# Design review: a minibinder against a PVC group metallopeptidase family protein

## The starting design and how it sits

The target is a metallopeptidase family protein from the PVC group, possibly a single domain of it.

Target sequence: MTDSVYRRILRLAEKEVSQAQESLSDDLAKKAKAVPVIFEPEPGKELVADGMEPDLLGLFSGSSFPEALADDSAPPTVHLFLENLWEYCEEEEPTFIEEVRITYLHELGHYLGMEEDDLEKRGLA

The binder is a helical miniprotein of 74 residues.

Starting sequence: RFRRLRRFLDRLSPEEARRFARRVRRLAEQGEYNAMRAFGRRFFKEQGVSAAERRELRREFDEVAREVYREAQQ

Predicted structure:
């Protein structure tokens, strides 16, 4: 993948994540914005060596929102793997934008303890 | 329902079909929805499915994956 293509899909993904966050209810949007989103081309080699699928589309790591109330919680993070998403979408931009939203909301669901369908419904509200 | 996916699965050997189903079920039980979708696309590519056909198979597999995922969470 060329640097110019990667920068383009990065901007599209940043915009779509922001729009997905803003489409949530005020309470959920506040919680979503508290979770950093890291955009990477693909999973790091250490994660793959530990058994992570190299073509993974997204990942949530850290403590969920209820667990974050505990003293031993880990910081939450959502990862989106943009080269993998682009290849998954067969390099079609409208599909990529849609899949970024789907993948993001699913991983955010792990933080919020909510299923993807519930987030999609509330995201349209 | 799922006509293209069924046709694809019918082309697999019984061993290949069992490997596919087992991996999909395992990923669903692990709560790995996005890994499950990525696995499906990788599997179609390994089986020599063209890019155009993979787009249609992806749509059907995403629906099946969502159903399997929901069932595993219950």
């Amino acid at each position: 993948m060329t640097d110019s293509v990667y920068r383009r899909i990065l901007r599209l993904a940043e915009k779509e994540v922001s729009q997905a966050q803003e489409s949530l209810s005020d309470d959920l949007a506040k919680k979503a914005k508290a979770v950093p989103v890291i955009f990477e081309p693909e999973p790091g080699k250490e994660l793959v060596a530990d058994g992570m699928e190299p073509d993974l589309l997204g990942l949530f790591s850290g403590s969920s929102f209820p667990e974050a109330l505990a003293d031993d919680s880990a910081p939450p993070t959502v990862h989106l793997f943009l080269e993998n998403l682009w290849e998954y979408c067969e390099e079609e931009e409208p599909t990529f934008i849609e899949e970024v939203r789907i993948t993001y909301l699913h991983e955010l669901g792990h933080y919020l303890g909510m299923e993807e369908d519930d987030l999609e419904k509330r995201g349209l509200a | 329902r799922f006509r293209r996916l069924r046709r694809f699965l019918d082309r697999l050997s019984p061993e290949e079909a069992r490997r596919f189903a087992r991996r999909v079920r395992r990923l669903a039980e692990q709560g790995e929805y996005n890994a499950m979708r990525a696995f499906g696309r990788r599997f179609f590519k390994e089986q020599g499915v063209s890019a155009a056909e993979r787009r249609e198979l992806r749509r059907e597999f995403d629906e099946v994956a969502r159903e399997v995922y929901r069932e595993a969470q219950q």

All structures here, and all gains, losses and neutral results, are computational estimates rather than measurements.

The binder lays helices 3 and 4 against a largely acidic surface. From helix 3, Asn34 hydrogen bonds to target Glu107, while Arg37 and Arg41 lie against target Tyr88. Arginines along helix 4 pair with target Glu90, Glu92, Glu99 and Asp117, and binder Tyr33 and Tyr69 both rest on target His106. Binder Arg23 and Arg42 reach the target loop around Glu53.

Each variant adds one mutation to the parent sequence, meaning the best design up to that point.

## Helix 3 and the surface around target Tyr88

Arg41His replaces a binder arginine that lies against target Glu87 and Tyr88, hydrogen bonds to the Glu87 backbone and pairs with Glu90. Predicted binding is improved, and the mutation is carried forward. Histidine keeps the packing and hydrogen bonds to Glu87, which also gains a salt bridge from binder Lys45. This may outweigh losing the Glu90 pairing and the bond from binder Arg37 to Tyr88.

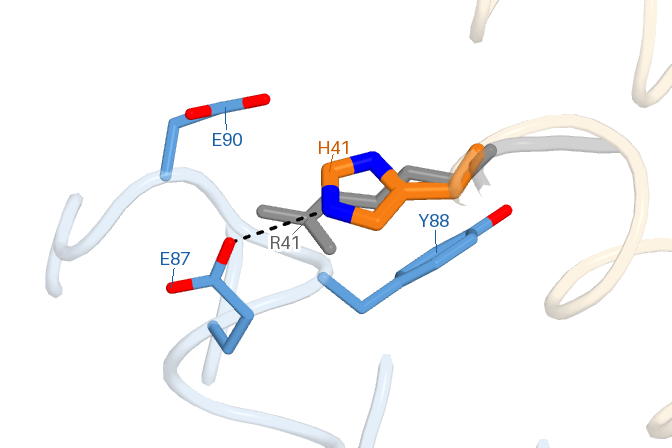
Arg41His beside target Glu87, Tyr88 and Glu90, with the old side chain gray, the new one orange and target residues blue. Here and below, any dashes link polar atoms that lie close in one sampled model; a bond that most other predictions lack is treated as absent in the text.

Tyr33Leu exchanges a binder ring resting on target His106 for an aliphatic side chain. Predicted binding is essentially unchanged, so the parent sequence stays. Leucine still contacts His106, although binder Arg66 loses its salt bridge to target Asp117. A ring appears dispensable here.

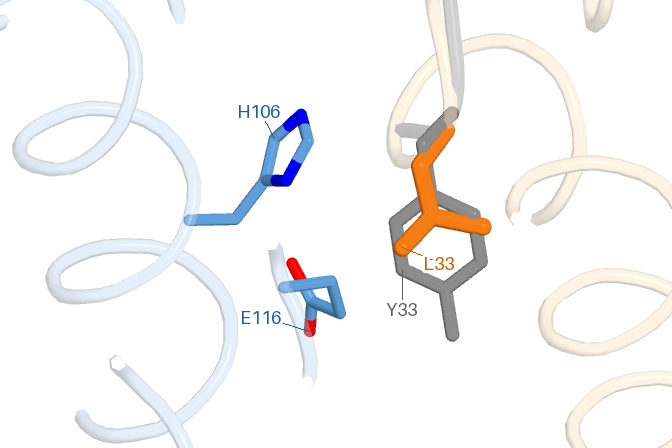
Tyr33Leu with target His106 and Glu116.

Ala35Ile enlarges a binder residue that only grazes target Leu56. The modelled interaction gets weaker. Isoleucine contacts target Glu53 and Leu56, while binder Arg66 parts from target Asp117. A branched side chain may shift the helix against this loop, costing more than the added packing returns.

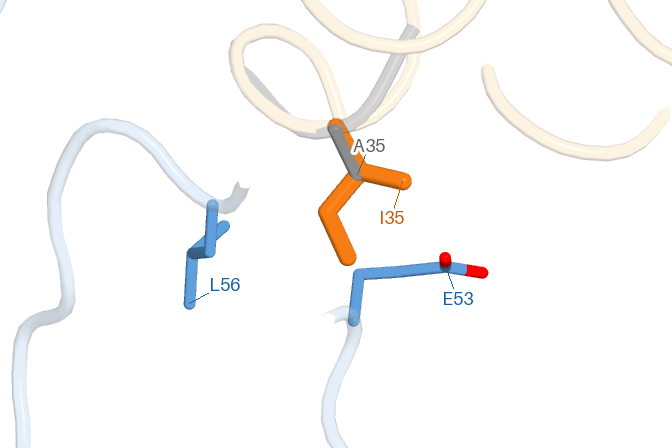
Ala35Ile next to target Glu53 and Leu56.

Arg58Met, on binder helix 4, removes the charge from a residue that lies against target Tyr88 and pairs with Glu99. The variant is inferior by the score. Its placement on the target is uncertain, so new contacts cannot be read; losing arginine's charged, hydrogen-bonding tip is a plausible cause.

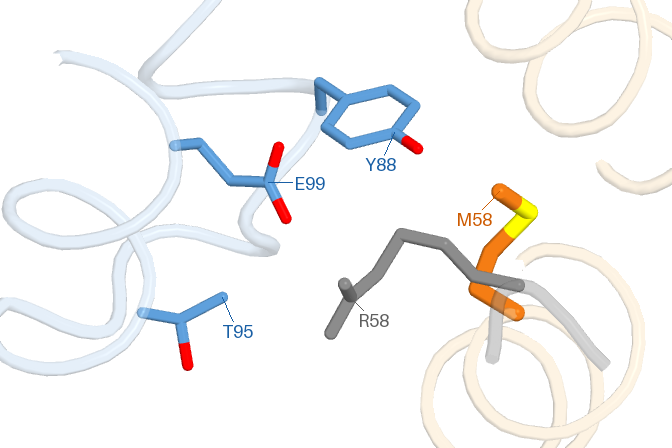
Arg58Met with target Tyr88, Thr95 and Glu99.

Arg37Phe puts an aromatic ring where the binder's arginine touches target Leu57 and Tyr88, pairs with Glu99 and hydrogen bonds to Thr103. Predicted binding is greatly reduced, and no reliable bound arrangement emerges. Phenylalanine offers nonpolar surface but can replace neither polar interaction, which probably accounts for the loss.

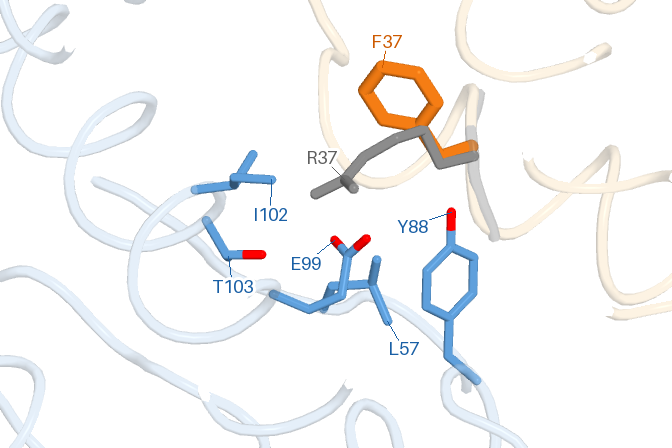
Arg37Phe, overlaid on the parent's pose, among target Leu57, Tyr88, Glu99 and Thr103.

Ala38Ser adds a hydroxyl to a binder residue sitting against target Asp55. The score is about level, and alanine stays. Serine touches target Leu57 as well as Asp55 but gains no hydrogen bond, so the hydroxyl seems merely tolerated.

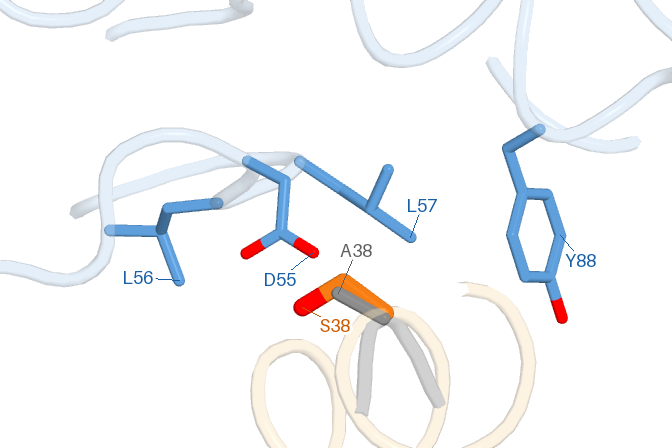
Ala38Ser beside target Asp55, Leu56, Leu57 and Tyr88.

Glu32Leu changes the binder loop just before helix 3, where glutamate has no lasting contact with the target. The modelled interaction gets much stronger, and this variant becomes the parent sequence. Leucine makes no lasting contact either, but binder Arg37 regains its hydrogen bond to target Tyr88, Ala38 meets target Leu57, and His41 bonds to the target's Glu87 backbone. The effect looks indirect: removing a negative charge near an acidic surface may let helix 3 settle better.

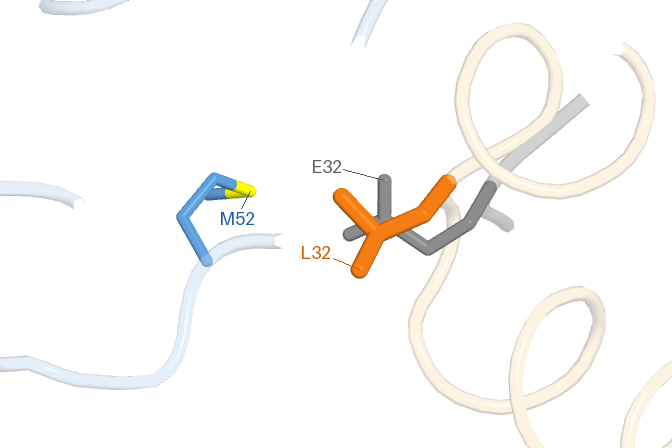
Glu32Leu with target Met52.

Arg37Val shortens the binder side chain that spans target Leu57, Tyr88, Glu99 and Thr103. This variant is far inferior by the score and cannot be placed on the target with confidence. Since both a large and a small hydrophobic replacement fare badly, the site probably needs arginine's reach, charge and hydrogen bonding.

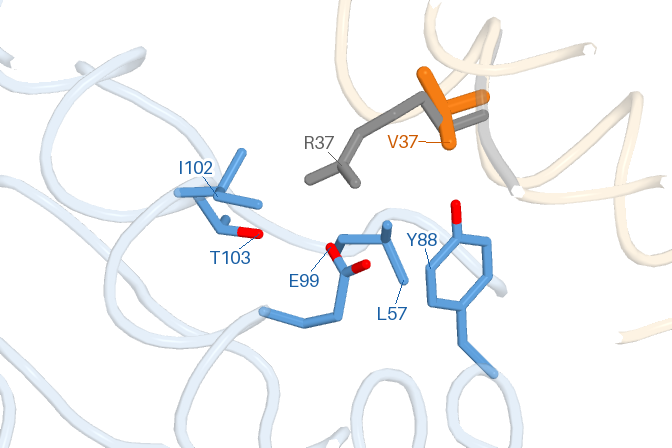
Arg37Val, superimposed on the parent's pose, with target Leu57, Tyr88, Glu99 and Thr103.

Glu46Ala removes an acid farther along binder helix 3 that has no consistent target partner. Predicted binding is about the same, and the mutation is not kept. Alanine also stays clear of the target, suggesting that simply making the binder less negative is not enough.

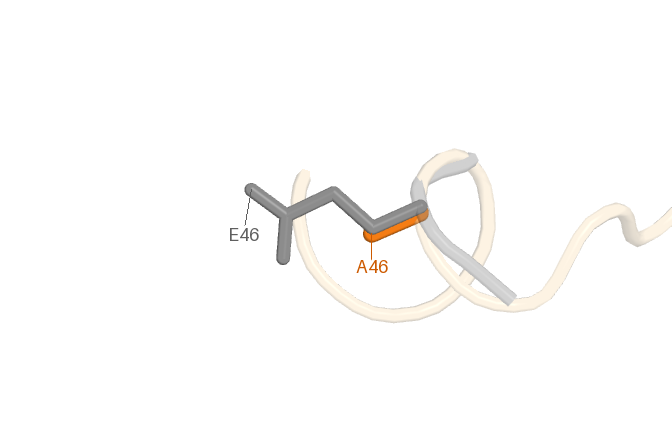
Glu46Ala, with no target residue near enough to show.

## The acidic loops and the helix bearing target His106

Arg66Val replaces a binder helix 4 arginine that, in the current parent sequence, forms a salt bridge with target Glu116. The modelled interaction gets much weaker. Valine hardly reaches Glu116, so a long, positive side chain is probably what this acidic patch rewards.

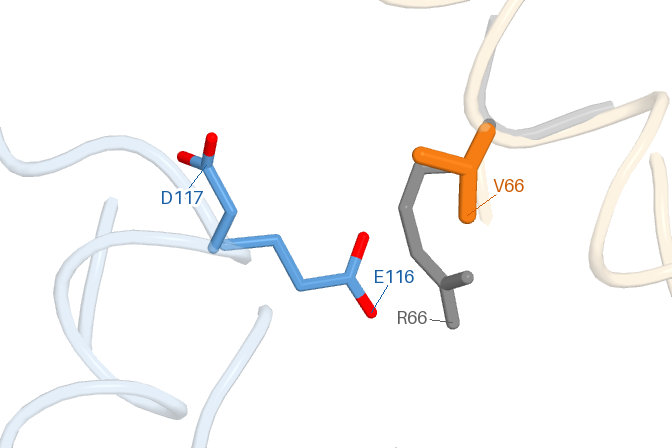
Arg66Val facing target Glu116 and Asp117.

Tyr69Leu alters the helix 4 tyrosine that the binder rests on target His106. Predicted binding is sharply reduced. Leucine only brushes His106, and binder His41 loses its bond to the target's Glu87 backbone, though Arg58 gains one to the target's Tyr88 backbone. Unlike position 33, this position seems to need the ring's length and flat face to maintain contact.

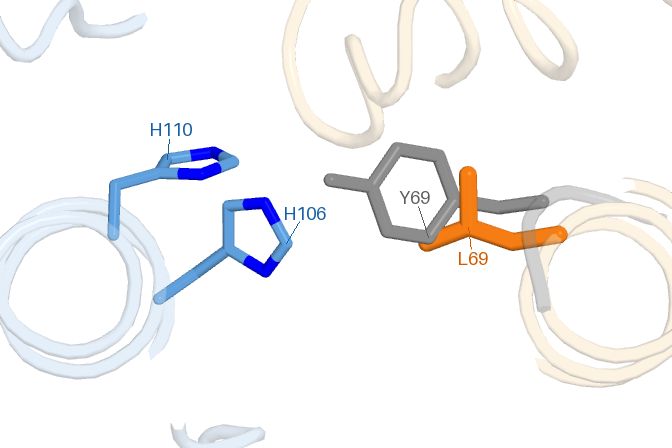
Tyr69Leu beside target His106 and His110.

Asn34Asp turns a binder amide that touches target Thr103 and hydrogen bonds to Glu107 into an acid. By the score, the result is far inferior, and its bound geometry is uncertain. Although similar in shape, aspartate lacks the amide's hydrogen bond donor and would likely repel Glu107.

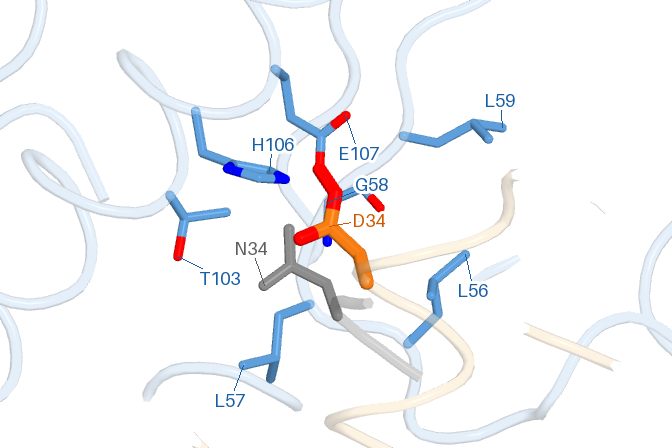
Asn34Asp among target Leu57, Gly58, Thr103, His106 and Glu107.

Arg54Met substitutes a neutral side chain for the binder arginine paired with target Glu90. A large reduction in predicted binding follows. Methionine makes scant contact with Glu90, and binder His41 switches its hydrogen bonding from target Glu87 to Glu90. New bonds from binder Arg58 to target Tyr88 apparently cannot make up for the missing salt bridge.

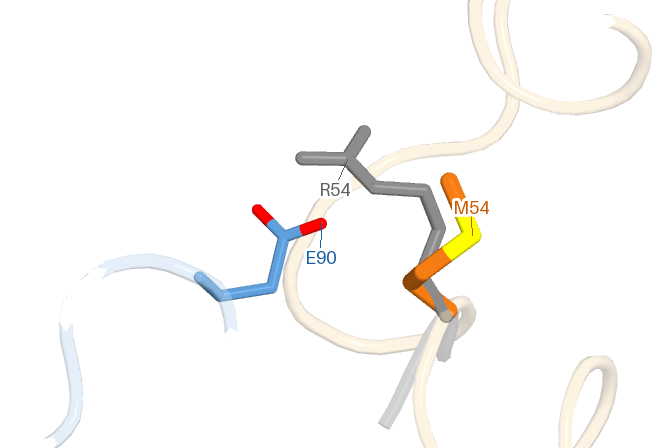
Arg54Met opposite target Glu90.

Arg58His revisits a binder arginine that now lies against target Tyr88 without a steady salt bridge to Glu99. The modelled interaction becomes far weaker. Histidine keeps the Tyr88 contact, while binder His41 loses its bond to the target's Glu87 backbone. These contacts explain little, but together with the methionine result they suggest that a long, positive side chain matters near Glu99.

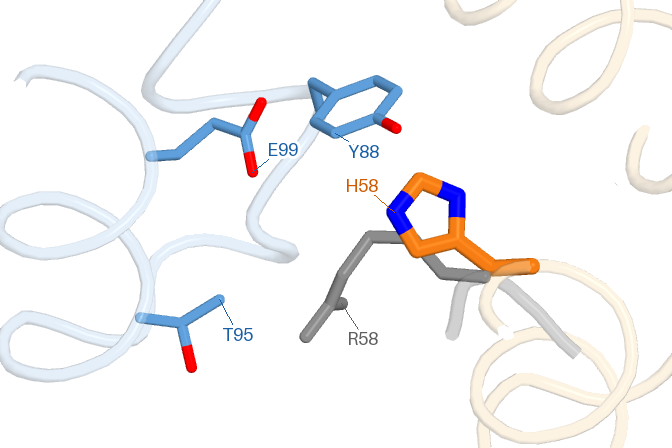
Arg58His with target Tyr88, Thr95 and Glu99.

Tyr33His places a smaller, more polar ring where the binder's tyrosine meets target His106. Predicted binding is reduced by a wide margin. The His106 contact survives, but binder Arg37 loses its hydrogen bonds to target Tyr88 and Thr103, as does His41 to the target's Glu87 backbone. Since leucine is tolerated in an earlier parent sequence, hydrophobic bulk may matter more than aromaticity for seating helix 3.

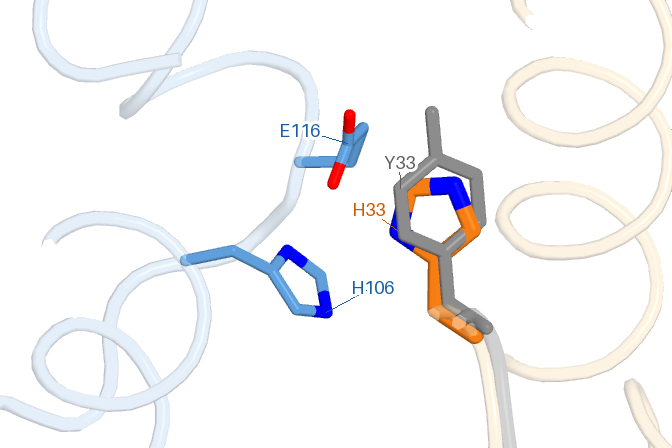
Tyr33His near target His106 and Glu116.

## The target's Asp55 loop and the binder's periphery

Ala38Gly removes the binder methyl group lying against target Asp55 and Leu57. The variant is superior by the score and becomes the parent sequence. Glycine itself makes little contact, but binder Asn34 gains a backbone-to-backbone hydrogen bond with target Leu57 and touches Gly58, while binder Leu27 reaches target Glu53. Losing the methyl probably lets the helix approach this stretch more closely, offsetting the loss of a His41 hydrogen bond and the Lys45 salt bridge from the binder to target Glu87.

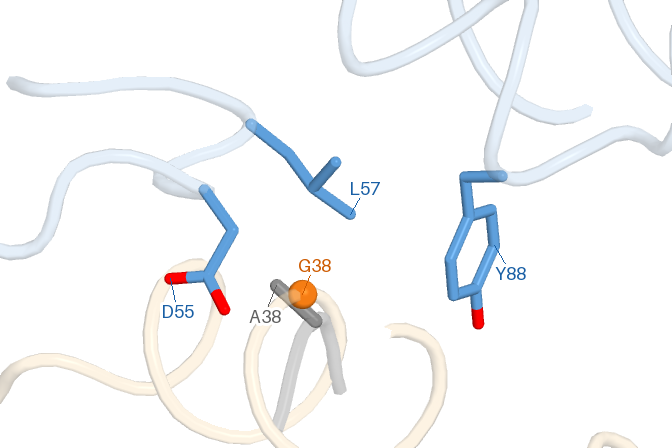
Ala38Gly beside target Asp55, Leu57 and Tyr88.

Arg18Glu reverses a charge on binder helix 2, at a position without persistent target contact. Predicted binding is effectively unchanged, and arginine is retained. Glutamate finds no partner either, and is presumably too distant for repulsion to matter.

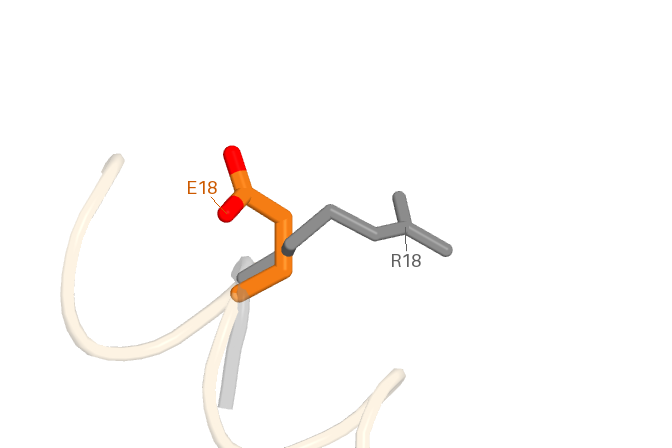
Arg18Glu, with no target residue within drawing range.

Val68Ile slightly enlarges a binder helix 4 residue that does not steadily engage the target. The modelled interaction holds about level, so the parent sequence stands. Isoleucine also remains outside the interface, consistent with a neutral result.

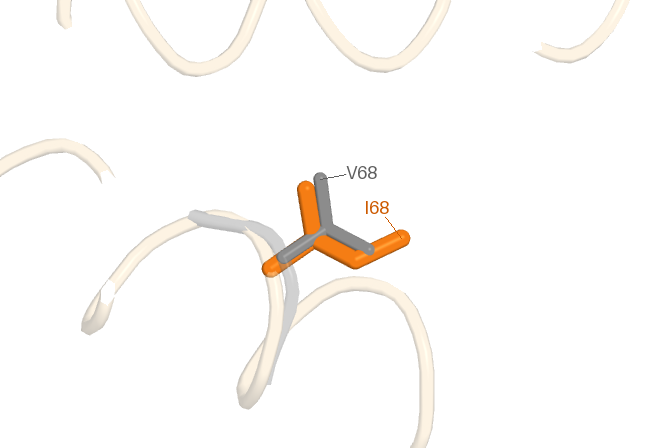
Val68Ile, with no target residue close enough to appear.

## The resulting interface

The best design carries Glu32Leu, Ala38Gly and Arg41His. Its predicted binding is greatly improved over the start, and its interface is modelled with confidence.

Final sequence: RFRRLRRFLDRLSPEEARRFARRVRRLAEQGLYNAMRGFGHRFFKEQGVSAAERRELRREFDEVAREVYREAQQ

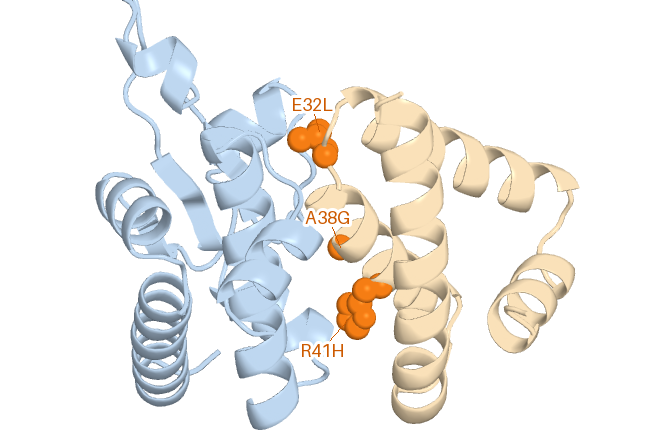
The final complex, with the target pale blue, the binder pale orange and the side chains changed by Glu32Leu, Ala38Gly and Arg41His as orange spheres.

The predictions favor a binder that meets this target's acids with long, positive side chains: Arg37 toward target Glu99, Arg54 toward target Glu90, Arg66 toward target Glu116, and Arg58 alongside target Tyr88. They also favor a neutral hydrogen bond donor, asparagine, at binder position 34 facing target Glu107, and histidine at 41 against target Glu87 and Tyr88. Target His106 is best served by tyrosine at binder position 69 and either tyrosine or leucine at 33.

Near the target's Asp55 loop, small binder residues are preferred, with glycine at 38 and alanine at 35, and leucine is favored over glutamate at 32. By these predictions, the changes to avoid in the binder are an acid at 34, branched bulk at 35, histidine at 33, leucine at 69, and loss of arginine at 37, 54, 58 or 66.